An arginine stands apart at this binding site, far along the chain from the helical stretch that supplies most of the surface. The target is a protein adenylyltransferase from a Clostridiales bacterium, possibly just one domain of it, and the binder is a helical miniprotein of 70 residues. All structures and effects on binding here are a model's plausible guesses, not measurements.

Target sequence: MYLKTSFGIMENKILKEYEKKVVAVRLLEMSIAGVTGDFSLNHFISIHKKLFGDVYFFAGEFRKENIAKGSFRFADYRYMENEITRLFQIISKDNIIGNKSIEKDILAEKLAYYSTELNVLHPFREGNGRTIREYIRQMALKLGYIMNYRRISVQEYITASIFSITDISKLKEIYNICLEKIDGI

Starting binder: MSRADRDFETALELFRELKENPNLSRKLLRKWKKQAEKAIRRYRSSDDPEDRLLARAWEVVLKAIKRRLR

Predicted starting complex, target first:
């Protein structure tokens, strides 16, 4: 299996090594830039474009096929635009970014909900997890929190993300561990 | 492991220190600034996209260093 890229077709292994380097640099750039948008759907799409624009020509484009991970089937691509628009209407209505006094546990719950819903939709062909994590990191940062993903192992995060499809409690707990108030609590 | 690969690993390590360590001396920060500037000069003009990517990583590190030196 190979993927078409901005640089043409590469072997899957070589593409994955190059992708890792590109995404690592883009994440550094986004870390120093801070919050890069208004948390709208366009902002979410722009994060994917920023991370993968030099790797995949489909960066920022919703997938046009159904995909699965094991026995779990992600959202039907035919309804993607309607379902993701509805999710971002919920995010806008919640307006957590306007609540500078939000309690950490409530923030963790909201972020776990948004992260889970975005992950169930899985709107892109590749790069969903990293795009979602960056979107969540920026939302926390807007509210005065560092999301320190290094406080938990990659395997623990992946496990919690899979479990969140049925119950977000583990992902919420992870976010409580990883969220650090910038002003010393 | 190539020089470019080692320079890339070093950039990531320095950025982490800059984000996480409040006790970095100004002398060490000035040393790292010169190192970042040298790496940027070495890699920015290359036609190799991986070298240009490495230059971008060091540009982020340099920006973080300058913020700490203010």

The binder's first and third helices lie against the target's nonpolar Val25, Leu28 and Ile32. Around these, the target offers charges at Lys21, Glu29 and that outlying arginine, Arg150. Each variant is made from the running best and compared with it, beginning with the starting binder.

What happens with Phe15Glu/Lys19Arg/Arg67Gly? In the binder's first helix, Phe15 rests on target Leu28 and Ser31, and Lys19 grazes that serine. In the third, Arg67 lies against target Ile32 and hydrogen-bonds to its backbone.

Prediction: Binding is expected to be much weaker. Glu15 still meets target Leu28, and both it and Arg19 hydrogen-bond to Ser31, but Gly67 makes no lasting contact. The new bonds probably cannot repay the loss of an aromatic ring and the arginine's hold.

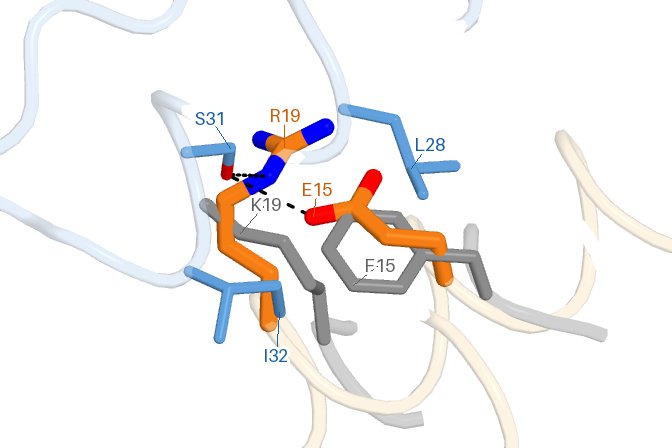
Phe15Glu/Lys19Arg beside target Leu28, Ser31 and Ile32, with old side chains gray, new ones orange and target residues blue. In every panel, a dashed line is a polar contact in that particular model; some don't hold up in repeat predictions, and the text doesn't count them.

How about Phe8Leu/Ala64Asn/Arg67Ala? Phe8, in the first helix, covers target Lys21, Ala24 and Val25, while Ala64, in the third, just reaches the target isoleucine that Arg67 holds.

Prediction: The modelled interface deteriorates sharply. Leu8 keeps only target Lys21, Asn64 still hardly reaches Ile32, and Ala67 lets go. Although binder Ala57 now meets target Val25, shortening side chains at two separate places likely costs too much contact.

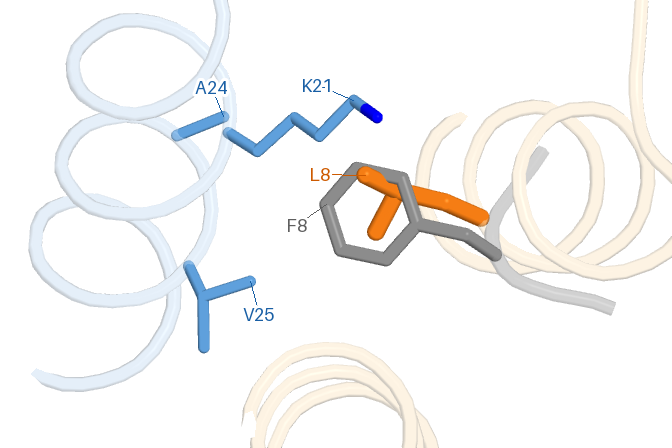
Phe8Leu with target Lys21, Ala24 and Val25.

What would you expect of Asp5Phe/Glu50Leu/Arg67Ser? Binder Asp5 and Glu50 form salt bridges to target Lys21 from different helices, Glu50 also leans on target Tyr18, and Arg67 holds target Ile32.

Prediction: The effect is strongly negative, and the model cannot place the binder with confidence. Removing both of the lysine's charged partners along with the arginine plausibly loosens both ends of the interface.

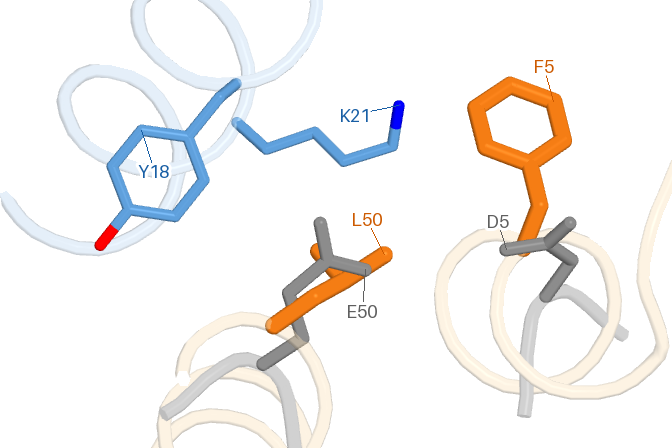
Asp5Phe/Glu50Leu with target Tyr18 and Lys21.

Where does Asp5Asn/Phe8Pro/Leu53Phe lead? Asp5 pairs with target Lys21, Phe8 spans Lys21, Ala24 and Val25, and the third helix sets Leu53 against target Lys21, Val22 and Val25.

Prediction: The combination is computed to be highly unfavorable. No reliable arrangement emerges, so contacts cannot explain it. Proline may disturb the first helix, asparagine lacks the charge, and phenylalanine may crowd the leucine's place.

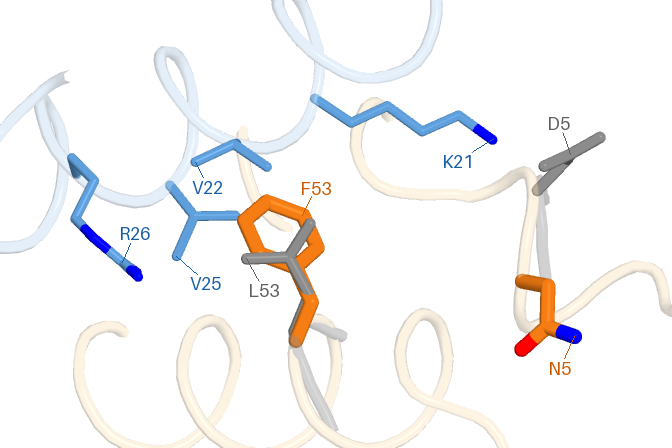
Asp5Asn/Leu53Phe laid onto the earlier design's pose, with target Lys21, Val22, Val25 and Arg26.

And Asp5Ile/Glu20Lys/Arg56Phe? The old residues form salt bridges with target Lys21, Arg150 and Glu29 respectively, though Arg56 also sits near the like charge of target Arg26.

Prediction: Modelled binding is far weaker, and the binder's position becomes uncertain. Three charge pairs are removed at once, and Lys20 might repel target Arg150, but their separate costs are unknown.

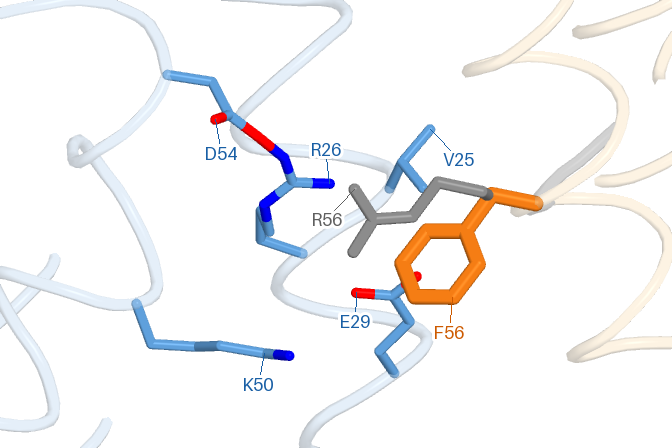
Arg56Phe superimposed on the earlier design's pose, near target Val25, Arg26 and Glu29.

What does Phe15Tyr do by itself? It adds a hydroxyl to the ring that lies on target Leu28 and Ser31.

Prediction: The modelled interface improves, and this variant becomes the running best. Tyr15 keeps both contacts and adds a hydrogen bond to target Ser31. Glutamate also made that bond, but tyrosine supplies it while retaining the ring, which seems to suit a spot where leucine and serine meet.

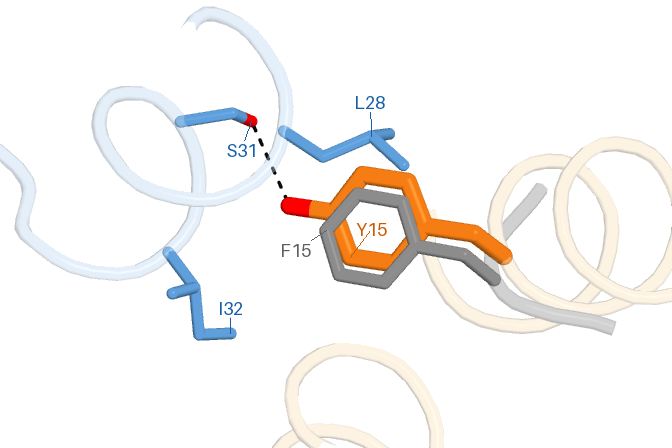
Phe15Tyr with target Leu28, Ser31 and Ile32.

With Tyr15 in place, what follows from Arg16His/Leu28Thr/Lys63Leu? Arg16 presses against target Arg150, positive beside positive, and Lys63 rests on target Ile32. The binder's own Leu28, in its second helix, has no persistent contact with the target.

Prediction: The set is predicted to be helpful, and all three substitutions join the running best. His16 still touches target Arg150, Leu63 lies on Ile32, and Thr28 stays out of the interface. Mostly neutral histidine probably eases repulsion, and leucine is a natural partner for isoleucine, but no single substitution can take the credit.

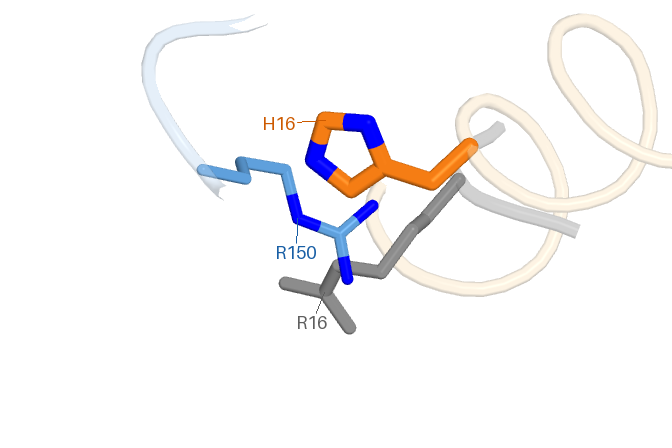
Arg16His with target Arg150.

How does Ala64Leu fare? The small alanine only brushes target Ile32.

Prediction: Computed binding is weaker. Leu64 does settle against target Ile32, but binder Arg67 loses its packing and backbone hydrogen bond there. Tyr15, which in the running best also bonds to that backbone, loses this bond too. The added bulk apparently displaces more useful interactions than it provides.

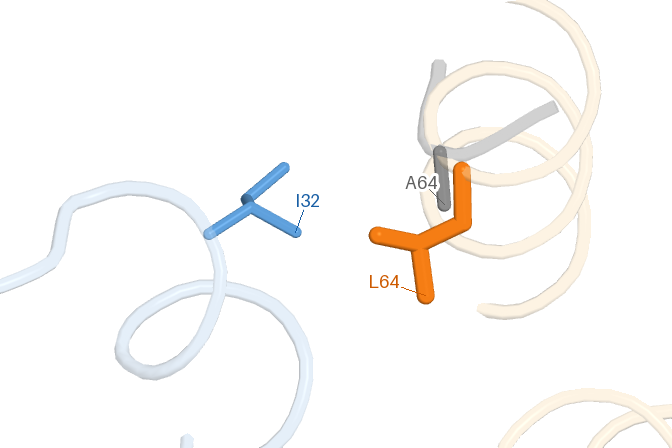
Ala64Leu with target Ile32.

What about Phe8Ile/Ala57Gln/Val60Ala? Phe8 now covers target Ala24 and Val25. On the third helix, Ala57 skims target Val25 and Leu28, while Val60 nestles among target Leu28, Glu29 and Ile32.

Prediction: The substitutions are expected to be very harmful, and the model finds no dependable placement. Trimming two nonpolar contacts while inserting a longer polar side chain may spoil the fit at the center.

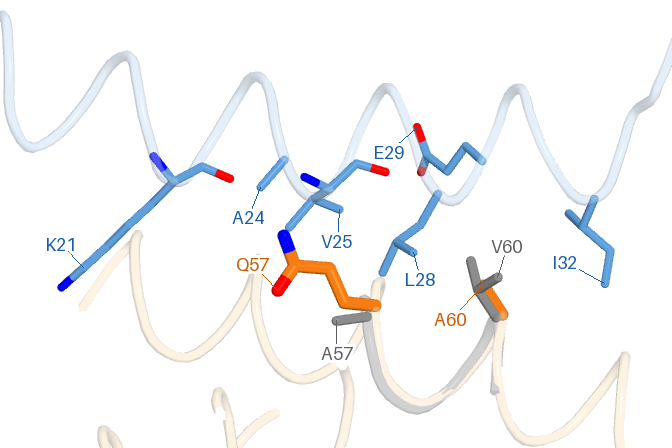
Ala57Gln/Val60Ala laid onto the earlier design's pose, near target Val25, Leu28, Glu29 and Ile32.

What comes of Tyr15Ile/Leu63Trp/Ala64Phe? Tyr15 lies on target Leu28 and Ser31, bonding to the serine and the Ile32 backbone. Leu63 contacts that same isoleucine, and Ala64 grazes it.

Prediction: The modelled interface deteriorates greatly. Both new rings reach target Ile32, but Ile15 retains only Leu28. Binder Leu12 and His16 lose their packing on target Leu28 and Arg150, and Arg67 loses its backbone bond. Such scattered losses suggest that the binder shifts as a whole.

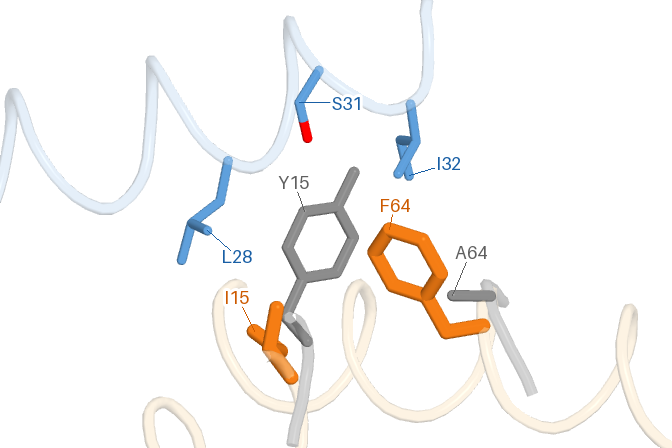
Tyr15Ile/Ala64Phe with target Leu28, Ser31 and Ile32.

How would you judge Asp5Trp/Arg56Lys/Ala64Met? Asp5 pairs with target Lys21, Arg56 lies across target Val25 and forms a salt bridge with Glu29, and Ala64 sits at the fringe of target Ile32.

Prediction: The computed effect is heavily negative. Trp5 touches the lysine without a salt bridge, and Lys56 scarcely reaches target Val25, Arg26 or Glu29, so keeping the charge may not be enough. Met64 meets target Ile32 while Tyr15 and Arg67 lose their backbone bonds, echoing the apparent crowding by Leu64.

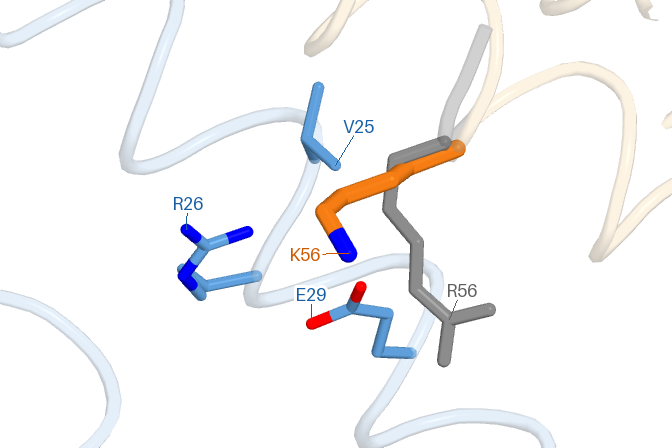
Arg56Lys with target Val25, Arg26 and Glu29.

What is the effect of Phe8Thr/Leu12Arg/Leu53Lys? Phe8 contacts target Ala24 and Val25, Leu12 sits a turn later on target Leu28, and Leu53 meets target Lys21, Val22 and Val25.

Prediction: Expected binding is much weaker, with no trustworthy bound arrangement. Polar and charged groups are presumably poor covers for this largely nonpolar strip, and Lys53 could also repel target Lys21.

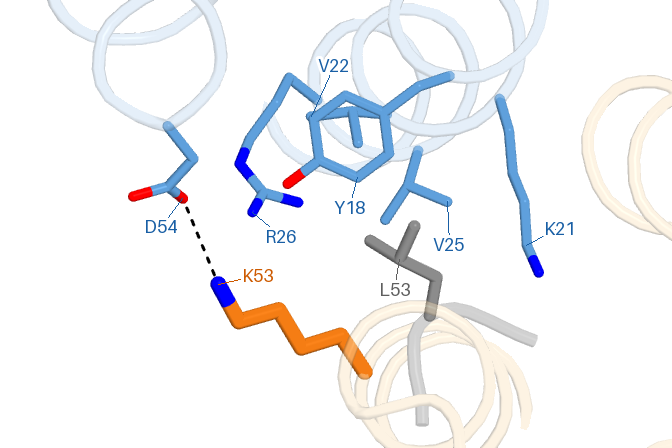
Leu53Lys near target Tyr18, Lys21, Val22 and Val25.

What happens with Glu20Asp alone? It shortens by one carbon the acid paired with target Arg150.

Prediction: The substitution is predicted to be harmless, with no clear gain, so the running best keeps Glu20. Asp20 forms the same salt bridge, suggesting that either length will serve here.

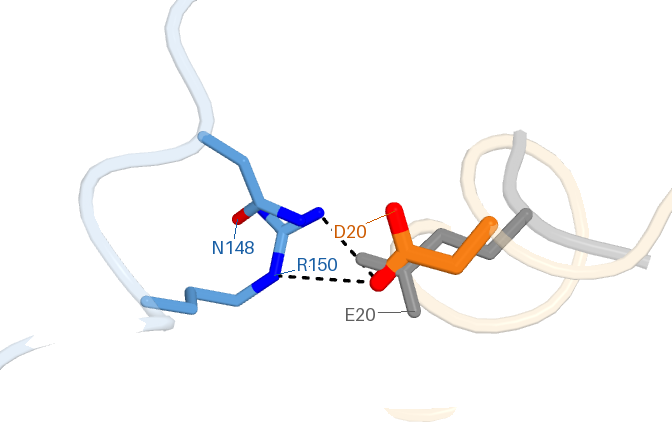
Glu20Asp with target Asn148 and Arg150.

Where does Arg6Lys/His16Arg/Val61Ile take us? His16 rests against target Arg150, while binder Arg6 and Val61 make no sustained contact with the target.

Prediction: This variant is computed to be unfavorable. Lys6 and Ile61 remain uninvolved, and Arg16 again brings a positive charge beside target Arg150. At target Ile32, Tyr15 trades its backbone bond for packing, and Arg67 loses its packing. Renewed repulsion is a likely cause, although position 16 does not change alone.

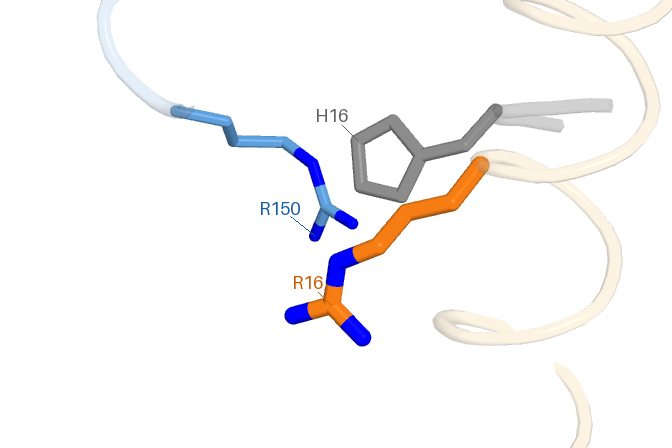
His16Arg with target Arg150.

And what of Leu12Glu/Tyr15Phe/Leu63Gln? The two leucines contact target Leu28 and Ile32 respectively, and Tyr15 bonds to target Ser31 and the Ile32 backbone.

Prediction: Modelled binding is weaker. Glu12 leaves target Leu28 and only brushes Ala24, Phe15 keeps its packing without the hydrogen bonds, and Gln63 still touches Ile32. A new bond from binder Glu20 to target Asn148 seems too little to offset the losses.

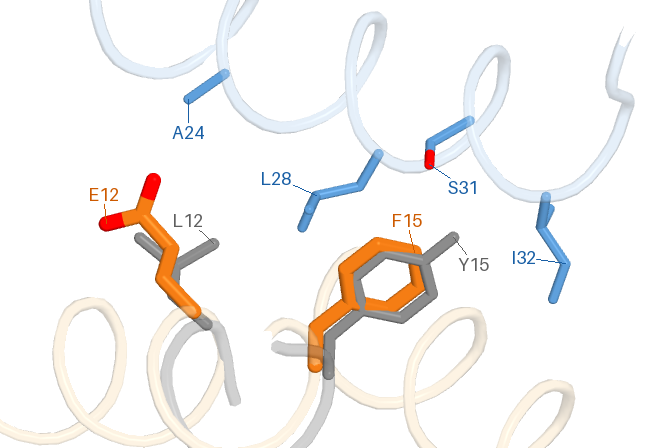
Leu12Glu/Tyr15Phe with target Ala24, Leu28, Ser31 and Ile32.

The best design overall therefore carries Phe15Tyr/Arg16His/Leu28Thr/Lys63Leu. Its predicted binding is much stronger than the starting binder's, and its interface is modelled with confidence.

Final binder: MSRADRDFETALELYHELKENPNLSRKTLRKWKKQAEKAIRRYRSSDDPEDRLLARAWEVVLLAIKRRLR

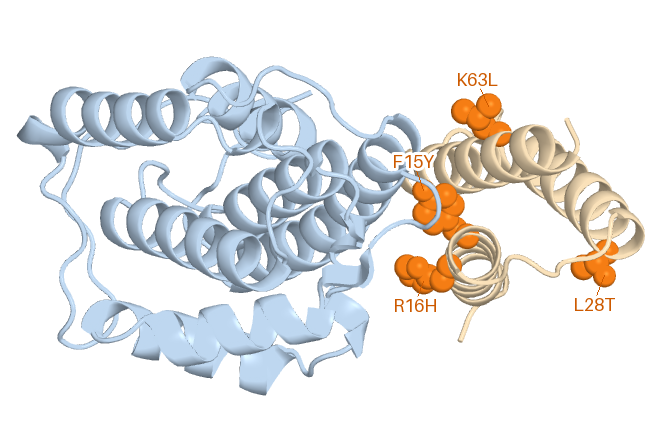
The whole final complex, with the target pale blue, the binder pale orange and side chains that differ from the start as orange spheres.

What, then, does this target want? The predictions favor a nonpolar center, with binder Phe8, Leu12, Leu53, Val60 and Leu63 covering the strip through target Val25, Leu28 and Ile32. At binder position 15 they favor tyrosine, which both packs and hydrogen-bonds, and which is the only predicted gain traced to a single substitution.

Around that center they favor complementary charges: binder Asp5 and Glu50 for target Lys21, Arg56 for target Glu29, and either acid at position 20 for target Arg150, with histidine rather than arginine nearby at 16. They also favor keeping binder Arg67 on the backbone of target Ile32 and a small residue at position 64. Bulk at 64 is disfavored even alone. On the less direct evidence of combined substitutions, so are polar replacements in the center, lost salt bridges and positive charge beside target Arg150.